User: The target is cell division protein FtsQ from Salmonella enterica.

Target sequence: MLYGPEGSASEVLQGYREMGQVLAKDKFTLKEAAMTARRSWQLTLNNGIKLNLGRGDTMKRLARFVELYPVLQQQAANRWQTD

Starting binder: SPSDLSASELADILESIAENLPGMDEERLRKLRRHLRALRRGGRAAAEEVARAMEADGDDDFAVFASFIRNVLVNN

Structure prediction before any mutation:
Amino acid sequence: MLYGPEGSASEVLQGYREMGQVLAKDKFTLKEAAMTARRSWQLTLNNGIKLNLGRGDTMKRLARFVELYPVLQQQAANRWQTD
Amino acid sequence: SPSDLSASELADILESIAENLPGMDEERLRKLRRHLRALRRGGRAAAEEVARAMEADGDDDFAVFASFIRNVLVNN
């Protein structure tokens, strides 16, 4: 599902494709992508994760999410092993 | 699983991640610890407010951490 202001379909689709490529590196799939008139982005991933990327450096923030989410998962799994 | 974490457990994990990030200087870490203290104090009920404050900071790593906070403690 792609969402955006009237007349923005090309821009939303381009962002969807670019963000989808970044996410695919770690086996994430976009379920929804929404861009507001102020060009603020919100994504929903196939696993239900929601990302508010804002309108700033959205691709940098997405890449950081992809980098850090596996670290979060590993630390959560390891918390019982770290005495 | 991240979805089972308490606010304090998530705050501990995020602090540990931040301490090991390249480019994390003392000023950024002090700001992060202030946000995480607010999260620990307020628990799950404070998660949305803390996430908003971290996003307003303008720091790209804080924005990513705010997304983790929302997804673990707010949207589950």

Advisor: All structures and binding effects here are computed predictions, not experimental measurements.

User: Binder Ser16 only grazes target Gln75. What happens to binding with Ser16→Asn?

Advisor: Binding probably stays level. Asn16 hydrogen-bonds to Gln75, but that may offer little over bonding to water. The starting binder remains the working design.

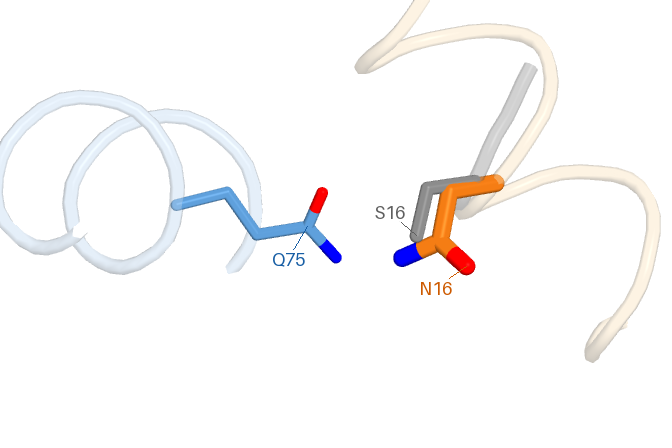
Ser16→Asn beside target Gln75, with the old side chain gray, the new one orange and target residues blue. These views use one predicted model apiece and draw its polar contacts as dashes; a bond that most other predictions lack is treated as absent in the text.

User: Binder Ala63 rests against target Arg61. Would Ala63→Lys hurt binding?

Advisor: Yes, it's predicted to hurt. No reliable pose emerges, but repulsion between lysine and the positively charged Arg61 is a plausible cause.

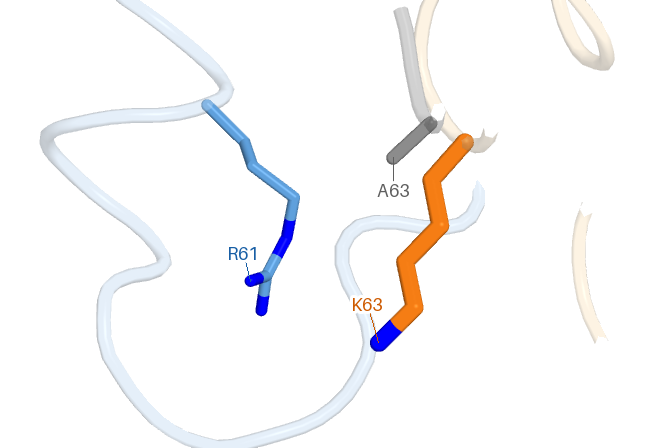
Ala63→Lys beside target Arg61.

User: Ile17, in the binder's first helix, touches target Val71 and Leu72. Tighter or looser after Ile17→Trp?

Advisor: Much looser, by prediction. The binder's placement becomes uncertain; tryptophan may be too bulky to fit against this target helix.

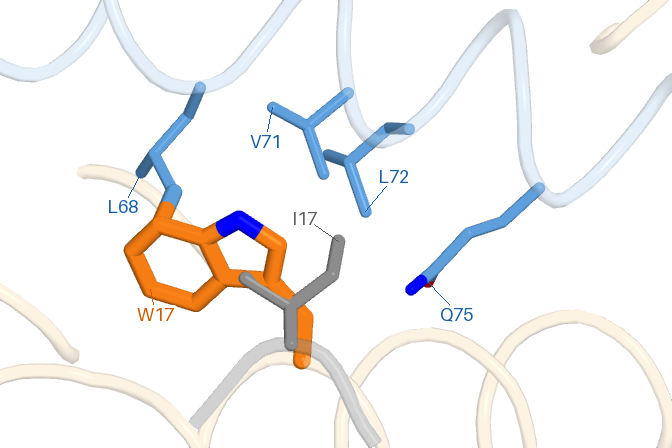
Ile17→Trp near target Leu68, Val71, Leu72 and Gln75.

User: Binder Asn71 contacts the target strand at Ile49 and Lys50, hydrogen-bonding to the latter's backbone. What does Asn71→Met do?

Advisor: Binding probably deteriorates. Without a dependable pose the reason is speculative, but long, flexible methionine may give up the hydrogen bond without packing well enough to compensate.

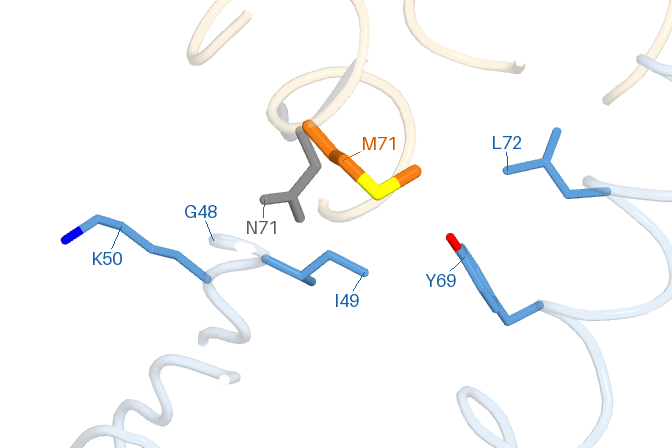
Asn71→Met near target Ile49, Lys50, Tyr69 and Leu72.

User: Binder Asn20 has no consistent contact with the target. Would Asn20→Arg hurt?

Advisor: No, it should help a great deal. Yet Arg20 only brushes target Gln75, while binder Ile17 stops packing on target Leu72, and binder Asp60 on target Lys60. The contacts don't explain the gain. This variant becomes the working design.

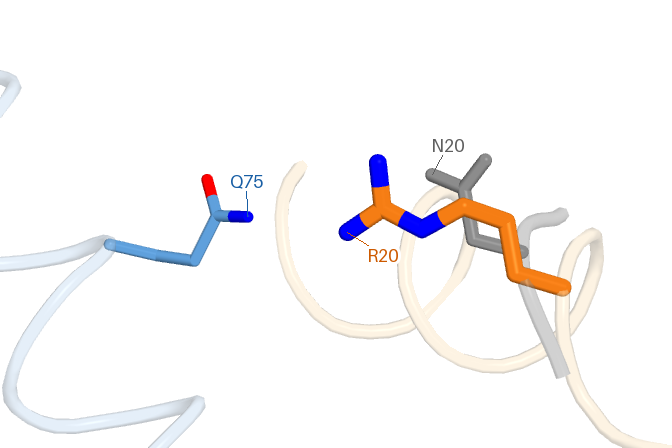
Asn20→Arg beside target Gln75.

User: Asp60, in the binder's fourth helix, forms salt bridges with target Lys60 and Arg61 but lies near the like-charged target Asp57. Tighter or looser after Asp60→Asn?

Advisor: Looser, the prediction says. Asn60 hydrogen-bonds to Asp57 and Arg61, but losing the salt bridges apparently costs more than relieving the repulsion gains.

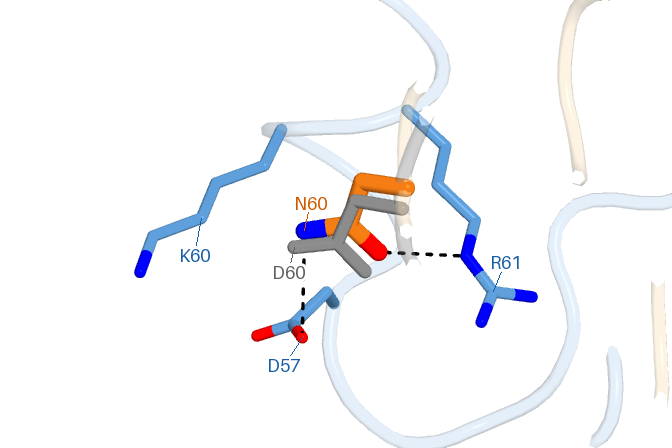
Asp60→Asn among target Asp57, Lys60 and Arg61.

User: Binder Ser67 lightly touches target Lys50, Leu51 and Asn52. What happens with Ser67→Asn?

Advisor: Binding probably improves. Asn67 packs against Leu51 and Asn52 and hydrogen-bonds to the Asn52 backbone, although binder Asn71 loses its packing with Lys50. The longer amide seems to reach a strand that serine hardly could. The mutation joins the working design.

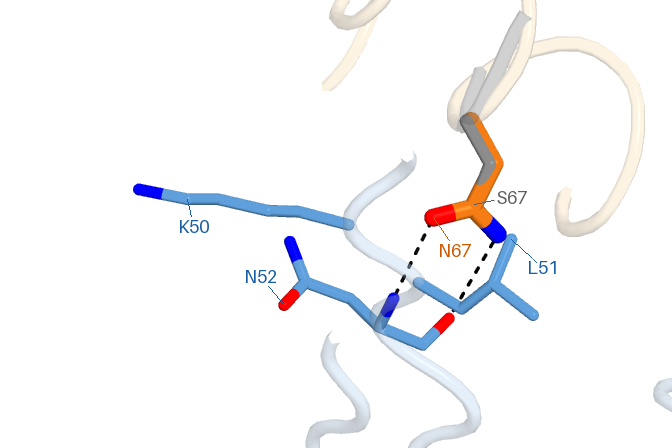
Ser67→Asn along target Lys50, Leu51 and Asn52.

User: Ser1, at the binder's tip, skims target Ala76 and Trp80. Would Ser1→Val hurt?

Advisor: No, likely no real effect. Val1 lies against target Ile49 and Tyr69, its backbone hydrogen-bonding to Tyr69. A mobile chain end may gain little from such contacts.

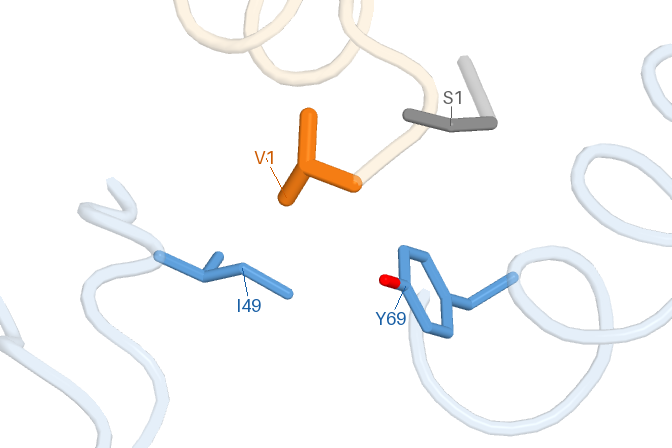
Ser1→Val near target Ile49 and Tyr69, with the old binder overlaid on the new pose.

User: Back to binder Ala63, against target Arg61. Tighter or looser after Ala63→Trp?

Advisor: Neither, really, as modelled. Trp63 contacts target Asn52, Leu53, Arg61 and Phe65 and hydrogen-bonds to the Asn52 backbone. The first helix gains contacts too, but binder Asp60 and Val64 stop packing on Arg61, so the changes may cancel. Since bulk is tolerated, lysine's problem was probably charge.

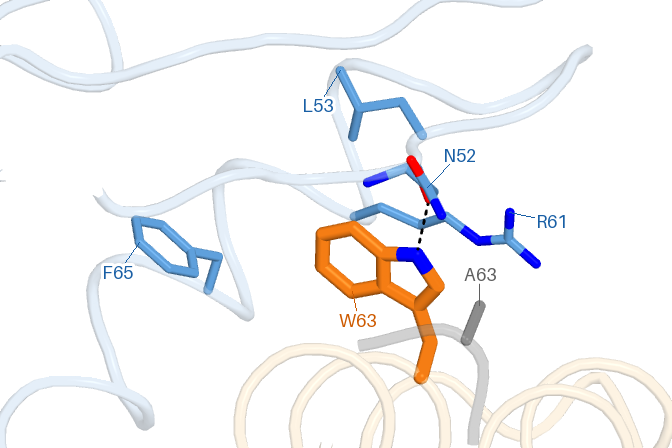
Ala63→Trp among target Asn52, Leu53, Arg61 and Phe65.

User: Binder Asp60 still pairs with target Lys60 and Arg61. What happens with Asp60→Glu?

Advisor: Binding probably deteriorates sharply. Glu60 keeps the Arg61 salt bridge, loses the one to Lys60 and sits near target Asp57. The charge is unchanged, so side-chain length appears to matter too.

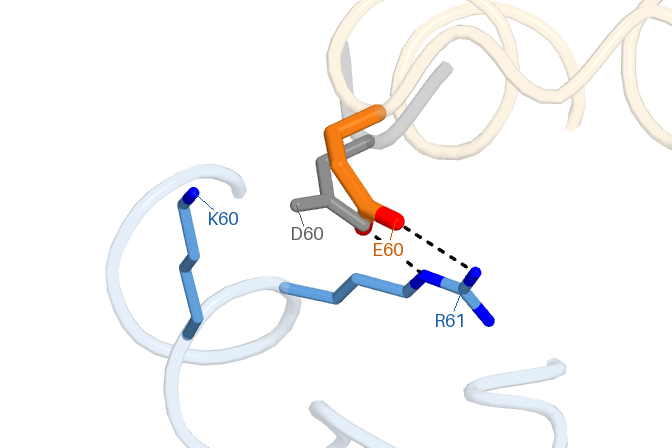
Asp60→Glu beside target Lys60 and Arg61.

User: Binder Asp61 forms a salt bridge with target Arg64. Would Asp61→Val hurt?

Advisor: Yes, it's predicted to hurt badly. Val61 touches target Leu68 instead, the binder shifts, and its Asp60 loses the salt bridge to target Lys60. Asp61 may help hold the whole charged patch in register.

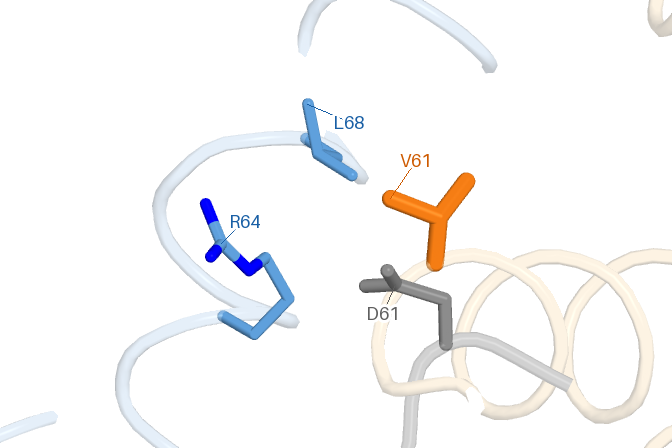
Asp61→Val near target Arg64 and Leu68.

User: Binder Phe68 sits against target Phe65, Leu68, Tyr69 and Leu72, while binder Asn71 touches target Ile49 and hydrogen-bonds to the Lys50 backbone. Tighter or looser after Phe68→Leu/Asn71→Ile?

Advisor: Tighter, in the prediction. The new leucine keeps target Phe65, Tyr69 and Leu72, and Ile71 trades the hydrogen bond for packing on target Ile49 and Phe65. Elsewhere, binder Leu21 meets target Arg64, and binder Phe65 meets target Leu68. The branched pair may fit this hydrophobic surface more snugly, though neither mutation can be credited alone. Both enter the working design.

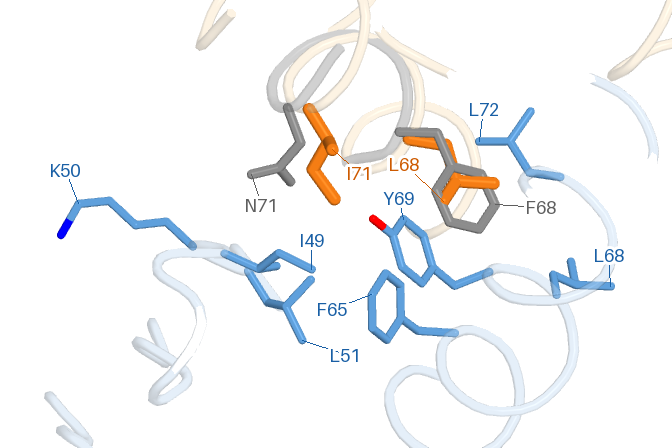
Phe68→Leu/Asn71→Ile against target Ile49, Lys50, Phe65, Leu68, Tyr69 and Leu72.

User: Binder Pro2 lies against target Gln73 and Ala76. What happens with Pro2→Asn?

Advisor: Binding probably stays level. Asn2 only grazes those residues, plus target Tyr69 and Leu72, which suggests that proline's packing contributes little.

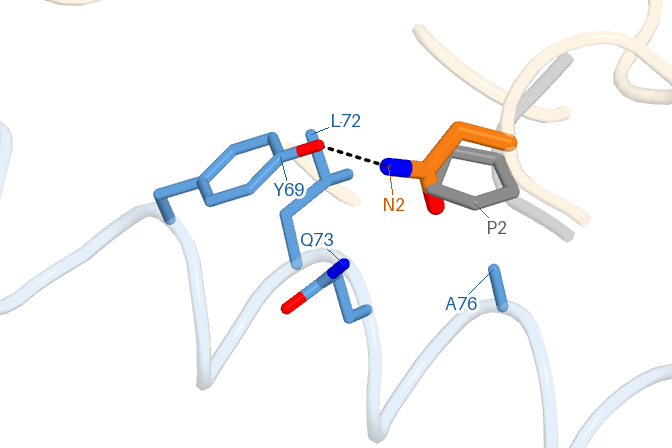
Pro2→Asn near target Tyr69, Leu72, Gln73 and Ala76.

User: Leu21, in a binder loop, leans on target Arg64. Would Leu21→Ala hurt?

Advisor: No, likely no real effect. Ala21 hardly reaches Arg64, and amid other small rearrangements the backbone of binder Gly58 hydrogen-bonds to target Arg61. Leucine's contact seems dispensable.

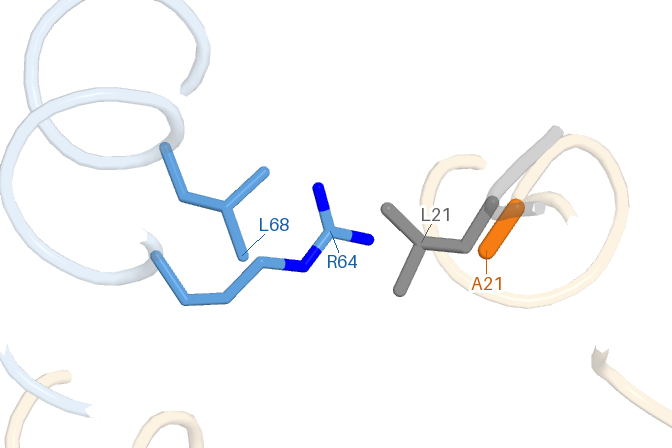
Leu21→Ala near target Arg64 and Leu68.

User: Binder Asp60 bridges to target Lys60 and Arg61, and binder Ile71 touches target Ile49 and Phe65. Tighter or looser after Asp60→Lys/Ile71→Phe?

Advisor: Much looser, by prediction. Lys60 on the binder finds no lasting partner, and Phe71 keeps target Ile49 but swaps Phe65 for Tyr69. Given the other results at position 60, charge reversal is a likely contributor, but phenylalanine's share can't be separated.

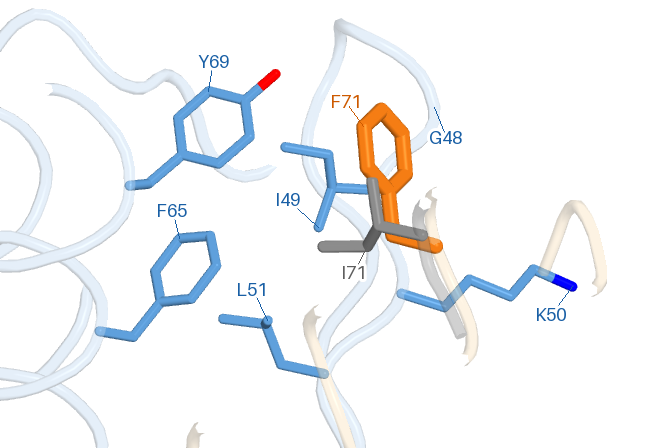
The Ile71→Phe mutation near target Ile49, Phe65 and Tyr69.

User: Binder Asn67 packs on target Leu51 and Asn52 and hydrogen-bonds to the Asn52 backbone. What happens with Asn67→Thr?

Advisor: Binding probably deteriorates sharply. Thr67 retains only Leu51. Like serine, it seems too short to make that backbone hydrogen bond.

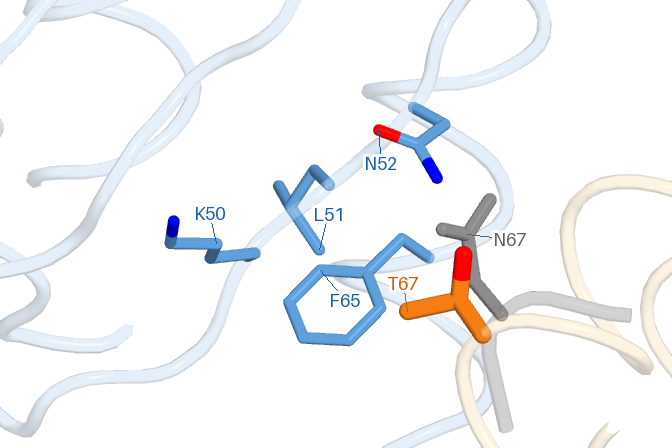
Asn67→Thr beside target Lys50, Leu51, Asn52 and Phe65.

User: Which design comes out best, and what does this target want?

Advisor: The best carries Asn20→Arg/Ser67→Asn/Phe68→Leu/Asn71→Ile. It has a confidently modelled interface and is predicted to bind far better than the starting binder.

Final sequence: SPSDLSASELADILESIAERLPGMDEERLRKLRRHLRALRRGGRAAAEEVARAMEADGDDDFAVFANLIRIVLVNN

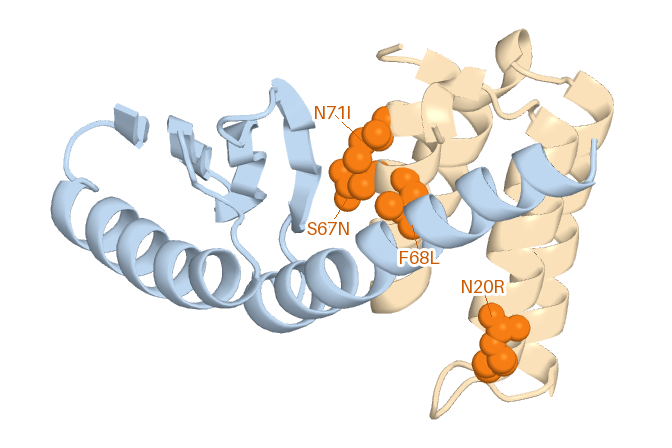
The final complex, with the target pale blue, the binder pale orange and the mutated side chains as orange spheres.

The predictions favor a binder whose fourth helix serves three neighboring surfaces. For target Lys60, Arg61 and Arg64, they favor aspartates at binder positions 60 and 61. For the target strand at Leu51 and Asn52, they favor asparagine at 67, reaching the backbone. For the hydrophobic patch of target Ile49, Phe65, Tyr69 and Leu72, they favor leucine at 68 together with isoleucine at 71.

In the first helix, they favor keeping Ile17 against target Leu68 and Val71, and arginine at 20, for reasons that remain unclear. Binder Glu9, Ile13 and Val64 also contact the target but are untested, while the changes tried at 1, 2, 16 and 21 matter little.

They disfavor tryptophan at 17, lysine at 63, methionine at 71, short hydroxyl side chains at 67, and neutralizing either aspartate or lengthening Asp60. Extra contacts alone don't reliably improve predicted binding.